# Substitutions in a minibinder against a HEPN domain protein

A tryptophan lay near one end of a largely helical site on the target, a HEPN domain-containing protein from an unclassified Mesorhizobium. The binder was a helical protein of 74 residues.

Target sequence: MAKSGPETPKVKARPRVTVSQPLALYAGDLLERTKEYFEAFNHLGSESEKAHLFARYFLFSHALELLLKAYLASKGVSKRGLRLGFGHKIEDIYEAAVALGMPPIGNVKMIANNLDLMNSQQDFRYPSGYKLNVPPPSFCRETYNALHTAIEPRIPTEVLKANLKFHWDFRGKTVIWKDE

Starting binder sequence: MKEILARLLEFLAENGRLKWYEKAVKKAAQSGENSEEKVMDLILELMELGLRADGDDEEAEEVRAIRARRAARR

Predicted structure:
């Protein structure tokens, strides 16, 4: 039985819950992170197309990976599936996106083959014994823009709906996203 | 309706989601045929969800009924 004490007001801590993040919200987060990496790719090469070669293309490869994963998340692929099911092979992620209804984009397939080969040799992370032949920056931008145009349009509405439904489902609680 | 929309927009702004709303409305407005109907359908759906999120279930049911009548005319 709670003790009958003075009628001092008591600040009540909100109950904490740990739940899986709605995939639509995660897709939005991936889309925003993708933009950050793509903007860095462009910025690091703004004075010269050869500036910061390895850093730029490391970021660009990751931007393509995350953009494709944003599509997969928007189609219901779990966070665990995204982390464990594809690794970092852009071509595998691209083929999964096409299988889930994304229109095929030949430029992505072409770039994915090139970047995946260099990633498999860790060419952006460690010196190699051979000269790298990277896709030209203009081709990279065209490819990113085509892919972004194919993926982005479905995501904002799903983010809004998930956000509003989340506020309804968990009102009055502090939410912690489950580590998945 | 204007009051409910204003409340929705304030809520989205406070939660950092106003840019997402603008993108979604812009896409619906650029959809070509029946774009005005698609924009209204989107806004009504978001208003219903927002009213439920705010705990206003009676108002949310009124908006749902409007959505149902519009859908039935299709």
């Amino acid at each position: 039985m709670a003790k009958s004490g003075p009628e001092t007001p008591k600040v009540k801590a909100r109950p904490r819950v740990t739940v899986s993040q709605p995939l639509a919200l995660y897709a939005g987060d991936l889309l925003e992170r993708t933009k950050e990496y793509f903007e860095a790719f462009n910025h690091l090469g703004s004075e010269s197309e050869k500036a910061h070669l390895f850093a730029r293309y490391f970021l660009f490869s990751h931007a393509l990976e995350l953009l494709l994963k944003a599509y997969l998340a928007s189609k219901g692929v779990s966070k665990r599936g995204l982390r464990l099911g594809f690794g970092h092979k852009i071509e595998d992620i691209y083929e999964a996106a096409v299988a889930l209804g994304m229109p095929p984009i030949g430029n992505v397939k072409m770039i994915a083959n090139n970047l995946d080969l260099m990633n498999s040799q860790q060419d952006f992370r460690y010196p190699s014994g051979y000269k790298l032949n990277v896709p030209p920056p203009s081709f990279c931008r065209e490819t990113y823009n085509a892919l972004h145009t194919a993926i982005e349009p479905r995501i904002p509405t799903e983010v809004l709906k998930a956000n509003l439904k989340f506020h309804w489902d968990f009102r009055g609680k502090t939410v912690i996203w489950k580590d998945e | 309706m204007k009051e409910i929309l204003a409340r929705l927009l304030e809520f989205l702004a406070e939660n950092g989601r106003l840019k997402w709303y603008e993108k979604a409305v812009k896409k619906a407005a650029q959809s070509g045929e029946n774009s005005e109907e698609k924009v209204m359908d989107l806004i009504l759906e978001l208003m219903e969800l927002g009213l439920r999120a705010d705990g206003d279930d009676e108002e949310a049911e009124e908006v749902r009924a409007i959505r149902a009548r519009r859908a039935a005319r299709r």

All structures and outcomes were computed by prediction, and none was measured. Each candidate was made from, and compared with, the best binder so far, called the working design. Substitutions always refer to the binder.

## Lys27Asn

Lys27, in the binder's second helix, rested against target Pro153. Following Lys27Asn, the complex was predicted to be far more stable. Asparagine kept that contact and formed hydrogen bonds to target Glu152 and the backbone of Pro153, so its short amide probably suited this polar edge. The candidate became the working design.

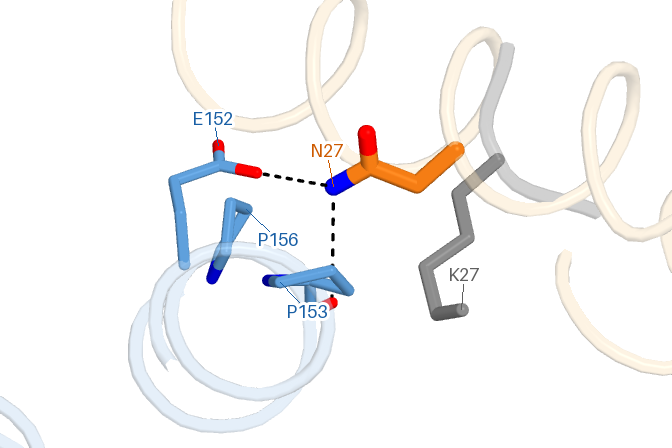
Lys27Asn beside target Glu152, Pro153 and Pro156, with the old side chain gray, the new one orange and the target's residues blue. In every panel, a dashed line is a polar contact in that particular model; the text follows the consensus of the predictions, so the two can differ.

## Leu8Ala

Leu8, in the first helix, lay against target Leu164. Introducing Leu8Ala lowered predicted binding sharply. Alanine made no lasting contact, presumably being too short to cover the target's leucine. Leu8 was retained.

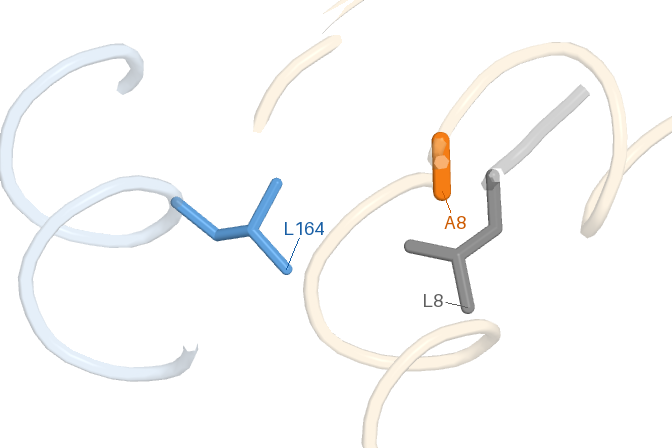
Leu8Ala near target Leu164.

## Lys23Glu and Asn27Tyr

Lys23, in the second helix, touched target Pro156, while Asn27 bonded to Glu152 and Pro153. With Lys23Glu and Asn27Tyr, the candidate was expected to be a far worse binder. It could not be placed reliably on the target. An added negative charge or the loss of the amide might have been responsible, and neither substitution was kept.

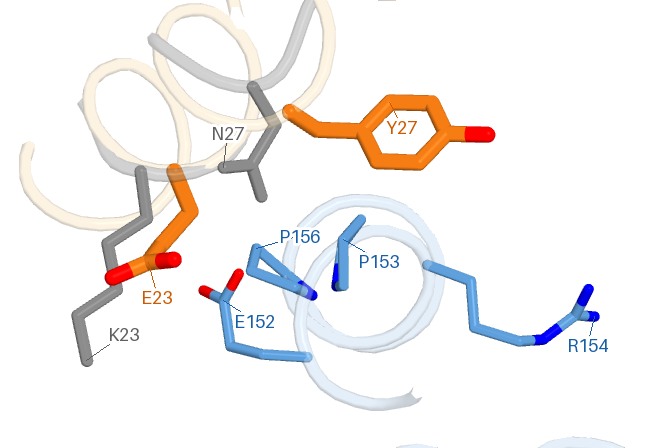
Lys23Glu and Asn27Tyr laid onto the earlier pose, near target Glu152, Pro153, Arg154 and Pro156.

## Leu46Ala

Leu46, in the third helix, spanned target Leu160 and Leu164. Bearing Leu46Ala, the binder was predicted to bind less strongly. Alanine only grazed these leucines, and binder Trp20 also lost contact with Leu160, suggesting a loosened hydrophobic cluster. Leu46 stayed.

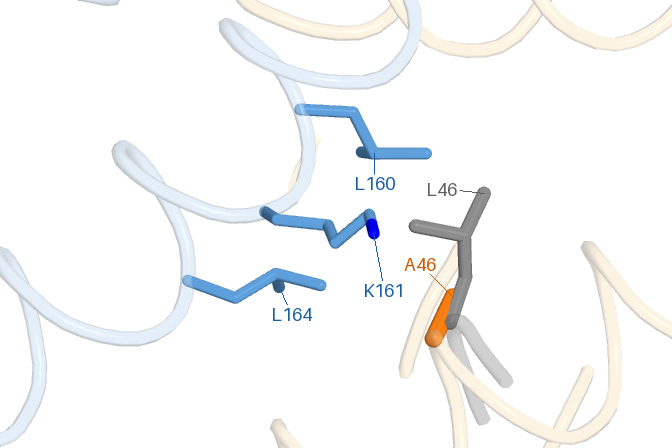
Leu46Ala near target Leu160, Lys161 and Leu164.

## Leu12Ile and Ala53Gly

Leu12, in the first helix, met target Leu160 and Leu164; Ala53, in the third, met Trp168. Following Leu12Ile and Ala53Gly, the modelled complex was less stable. Isoleucine held no steady contact and glycine merely brushed target Trp168 and Arg171, although binder Phe11 reached Asn163. Either altered branching or the missing methyl group could have weakened the packing. Both were discarded.

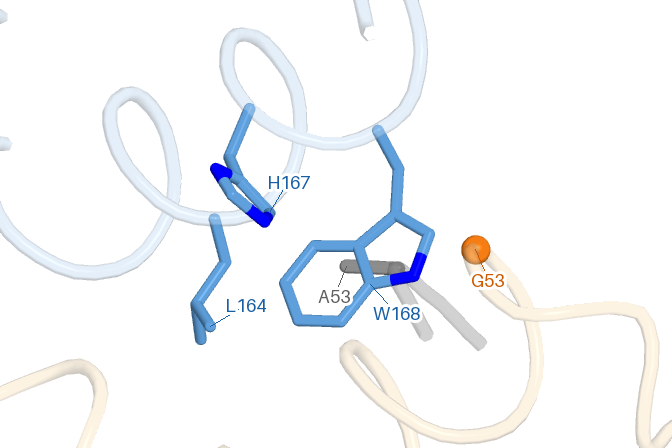
Ala53Gly near target Leu164, His167 and Trp168.

## Phe11Leu and Leu46Tyr

Phe11, in the first helix, lay against target Leu164 and His167, and Leu46 against Leu160 and Leu164. Introducing Phe11Leu and Leu46Tyr greatly reduced predicted binding. No dependable arrangement of the complex emerged. Removing one ring may have left a gap, or adding another may have caused crowding. The working design was unchanged.

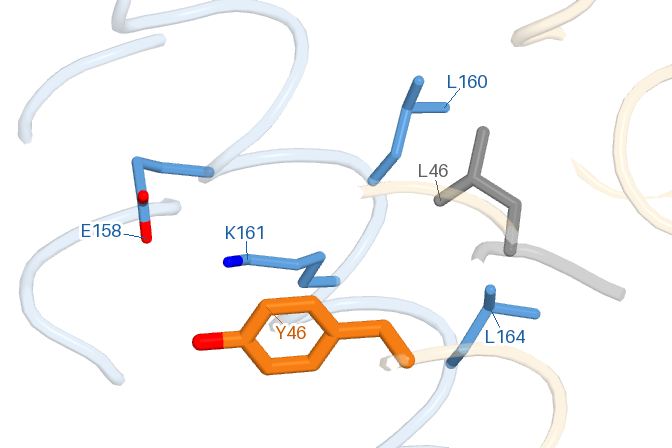
Leu46Tyr laid onto the earlier pose, near target Glu158, Leu160, Lys161 and Leu164.

## Lys23Ala and Ala68Glu

Lys23 touched target Pro156, whereas Ala68, in the fourth helix, had no regular target contact. Lys23Ala with Ala68Glu gave what was predicted to be a better binder. Ala23 still touched Pro156, Glu68 stayed off the interface, and binder Ala53 gained contact with target His167. These small differences did not clearly explain the gain, and neither substitution could be credited alone. Both entered the working design.

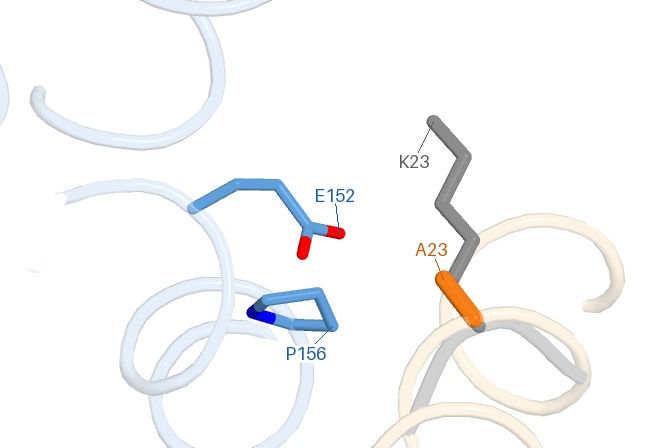
Lys23Ala near target Glu152 and Pro156.

## Arg17His and Leu42Lys

Arg17, in the second helix, ran alongside target Val159 and Asn163; Leu42, in the third, touched Thr157. Bearing Arg17His and Leu42Lys, the binder was predicted to bind far less strongly. Histidine formed a hydrogen bond to Asn163 and lysine to Thr157, but the Val159 contact vanished. Binder Ala24, Glu45 and Arg52 also lost packing with target Pro156, Lys161 and Trp168, respectively. The new bonds apparently could not compensate, and the pair was dropped.

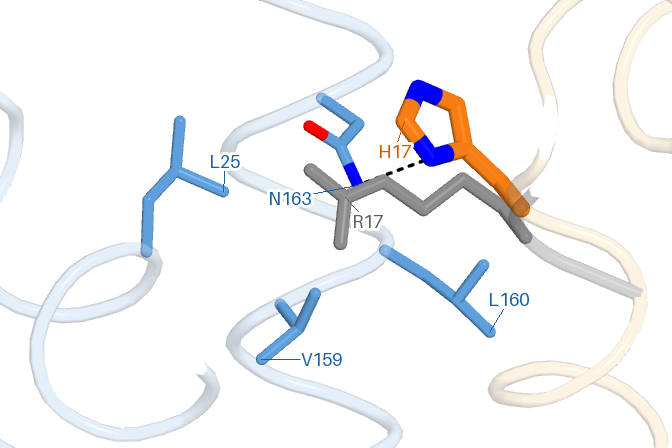
Arg17His near target Leu25, Val159, Leu160 and Asn163.

## Arg17Leu

The next candidate changed only Arg17, the neighbor of target Val159 and Asn163. Following Arg17Leu, the computed complex was far less stable. The binder's position became uncertain. Arginine's long carbon chain and polar tip may suit this mixed surface in a way that leucine could not, and Arg17 was retained.

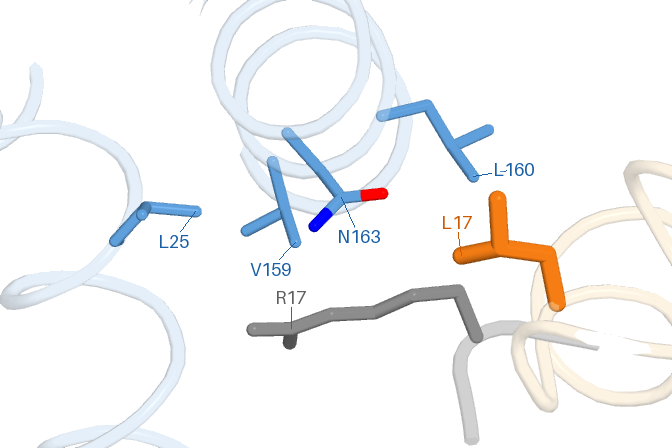
Arg17Leu laid onto the earlier pose, near target Leu25, Val159, Leu160 and Asn163.

## Leu49Phe

Leu49, in the third helix, sat against target Lys161 and Leu164. Introducing Leu49Phe lowered predicted binding. The ring kept both contacts and reached Lys165, while binder Asp54 met target Trp168. However, binder Arg17, Ala24 and Arg52 parted from Val159, Pro156 and Trp168, respectively, suggesting that the extra bulk disturbed the fit elsewhere. Leu49 stayed.

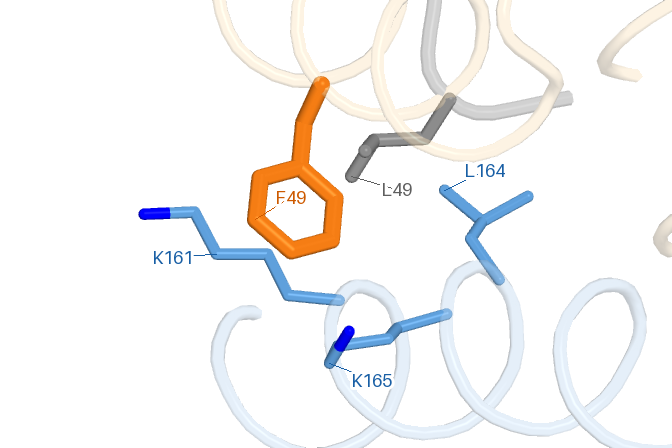
Leu49Phe near target Lys161, Leu164 and Lys165.

## Ala6Arg

Ala6, in the first helix, had no persistent contact with the target. Ala6Arg was predicted to be roughly neutral. Arginine also stayed clear of the target, which probably explained the indifference. It was not adopted.

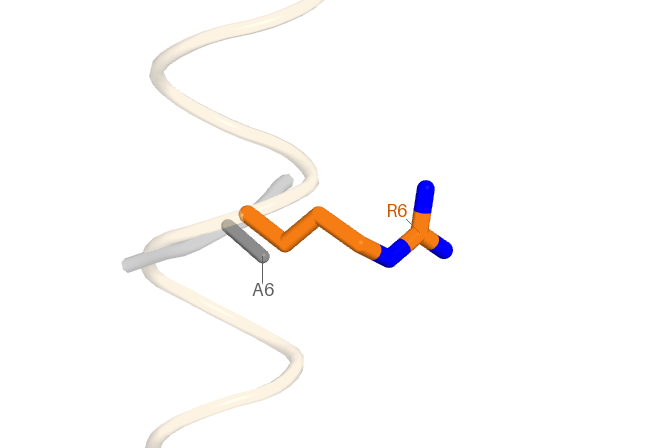
Ala6Arg, with no target residue close enough to be drawn.

## Arg64Lys

Arg64, in the fourth helix, lay outside the interface. Bearing Arg64Lys, the binder was predicted to bind with about the same strength. Lysine preserved the positive charge and likewise found no target partner. The working design kept Arg64.

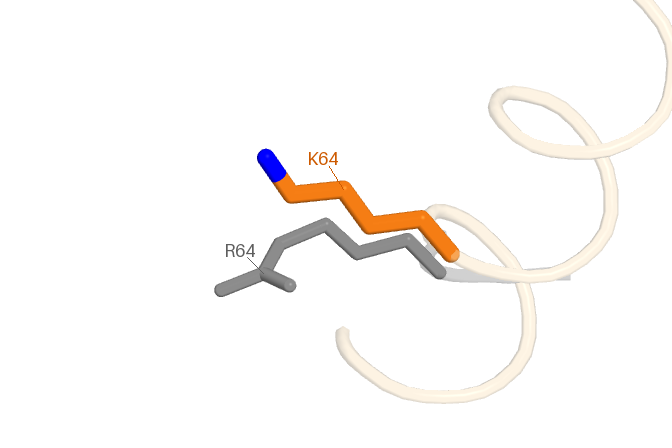
Arg64Lys, with no target residue near enough to appear.

## Phe11Ile and Ala24Tyr

Phe11 touched target Leu164 and His167, while Ala24, in the second helix, sat against Pro156 and Thr157. Following Phe11Ile and Ala24Tyr, predicted stability of the complex fell steeply. No trustworthy pose was obtained. Isoleucine may have covered too little surface, or tyrosine may have overfilled a tight space. Neither was carried forward.

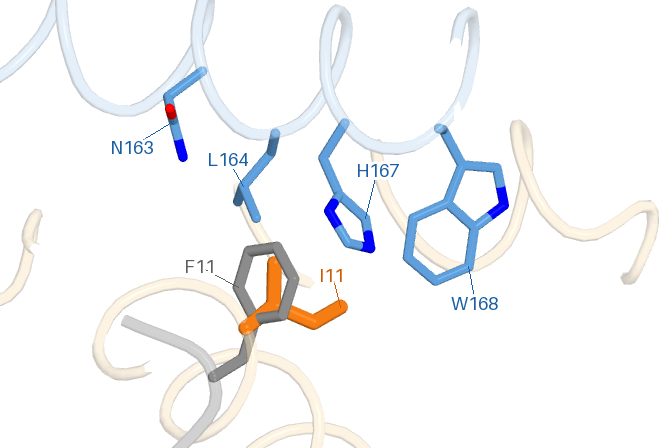
Phe11Ile laid onto the earlier pose, near target Asn163, Leu164, His167 and Trp168.

## Leu46Asp

This candidate returned to Leu46 and its contacts with target Leu160 and Leu164. Introducing Leu46Asp markedly lowered predicted binding. The binder shifted, leaving aspartate against target Lys161 and binder Ile43 against Leu164. Binder Arg17, Leu42 and Glu45 lost packing with Val159, Thr157 and Lys161, respectively. A carboxylate was probably too costly to bury among leucines, and Leu46 remained.

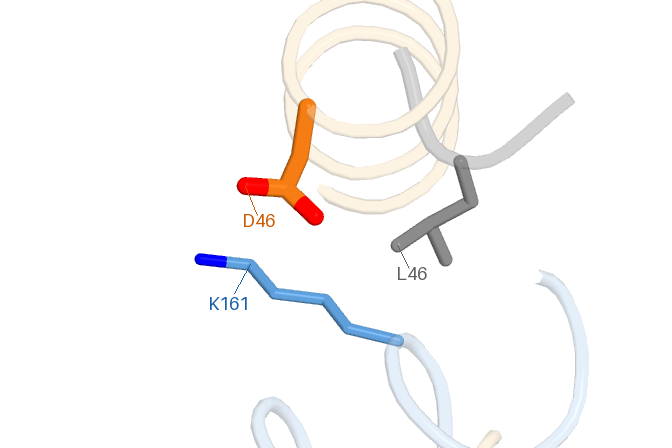
Leu46Asp near target Lys161, with the old binder laid onto the new pose.

## Ala23Arg

Ala23 touched target Pro156. The Ala23Arg candidate was expected to bind about equally well. Arginine kept that contact and formed a salt bridge with target Glu32, but also approached Lys35, so attraction and repulsion may have offset each other. Evidently a long, positive side chain was tolerable here. Ala23 was kept.

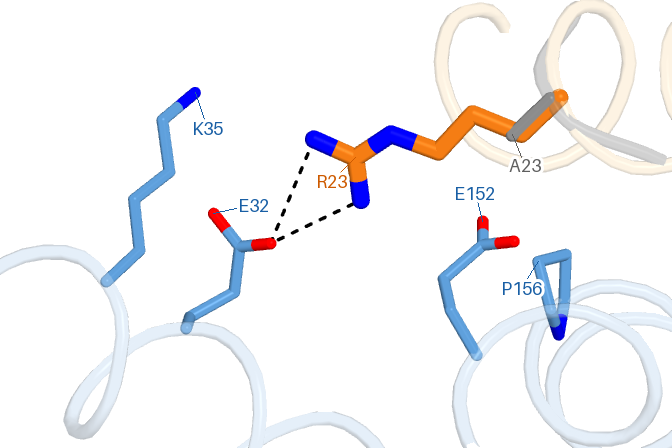
Ala23Arg near target Glu32, Lys35, Glu152 and Pro156.

## Arg52Leu

Arg52, in the third helix, lay against target Trp168. Bearing Arg52Leu, the binder showed essentially unchanged predicted binding. Leucine also met the ring, and its backbone formed a hydrogen bond to target Arg171. Nonpolar contact from either side chain seemed sufficient, and Arg52 stayed.

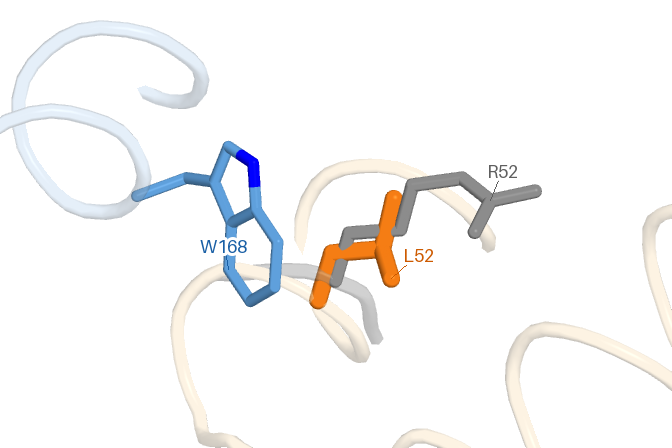
Arg52Leu beside target Trp168.

## Ala24Glu and Leu42Asp

Ala24 touched target Pro156 and Thr157, and Leu42 also met Thr157. Following Ala24Glu and Leu42Asp, the complex was predicted to be far less stable. Its geometry could not be assigned with confidence. Both substitutions put charge where nonpolar groups had fitted, so either could have been responsible. Neither was adopted.

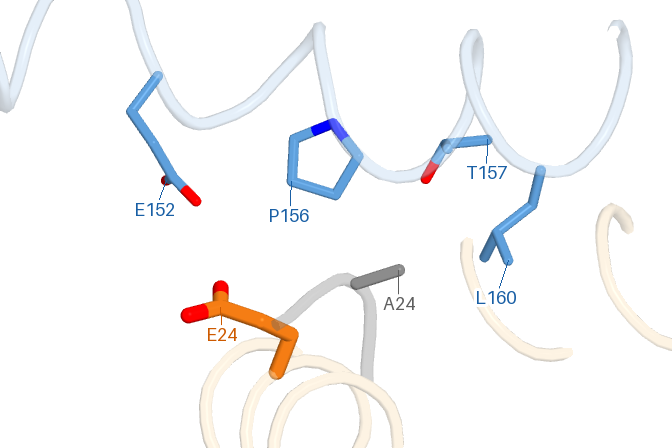
Ala24Glu laid onto the earlier pose, near target Glu152, Pro156, Thr157 and Leu160.

## The final design and what the target favors

The best design carried Lys23Ala, Lys27Asn and Ala68Glu. It was predicted to bind far better than the starting binder, with a confidently modelled interface.

Final binder sequence: MKEILARLLEFLAENGRLKWYEAAVKNAAQSGENSEEKVMDLILELMELGLRADGDDEEAEEVRAIRERRAARR

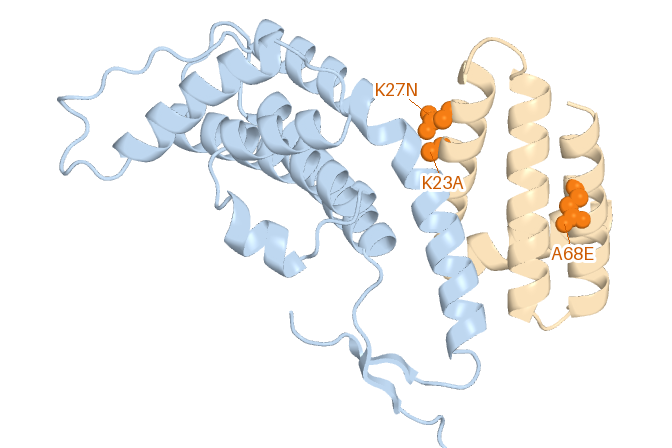
The final complex, with the target pale blue, the binder pale orange and the side chains that differ from the start as orange spheres.

The predictions favored close nonpolar packing around target Leu160 and Leu164, with leucine at binder positions 8, 46 and 49. They also favored arginine at 17, beside target Val159 and Asn163, and asparagine at 27, bonded to Glu152. Phe11, Leu12, Ala24, Leu42 and Ala53 appeared worth preserving, although they were changed only in pairs. Binder Trp20 and Tyr21 contacted target Leu160, and binder Lys19 and Glu45 formed salt bridges with Glu32 and Lys161, but none was varied.

Binder positions 6, 23, 52 and 64 allowed some latitude. The predictions argued against shortening Leu8 or Leu46, placing a negative charge at 46, enlarging Leu49, and gaining a local contact at the expense of packing across the rest of the site.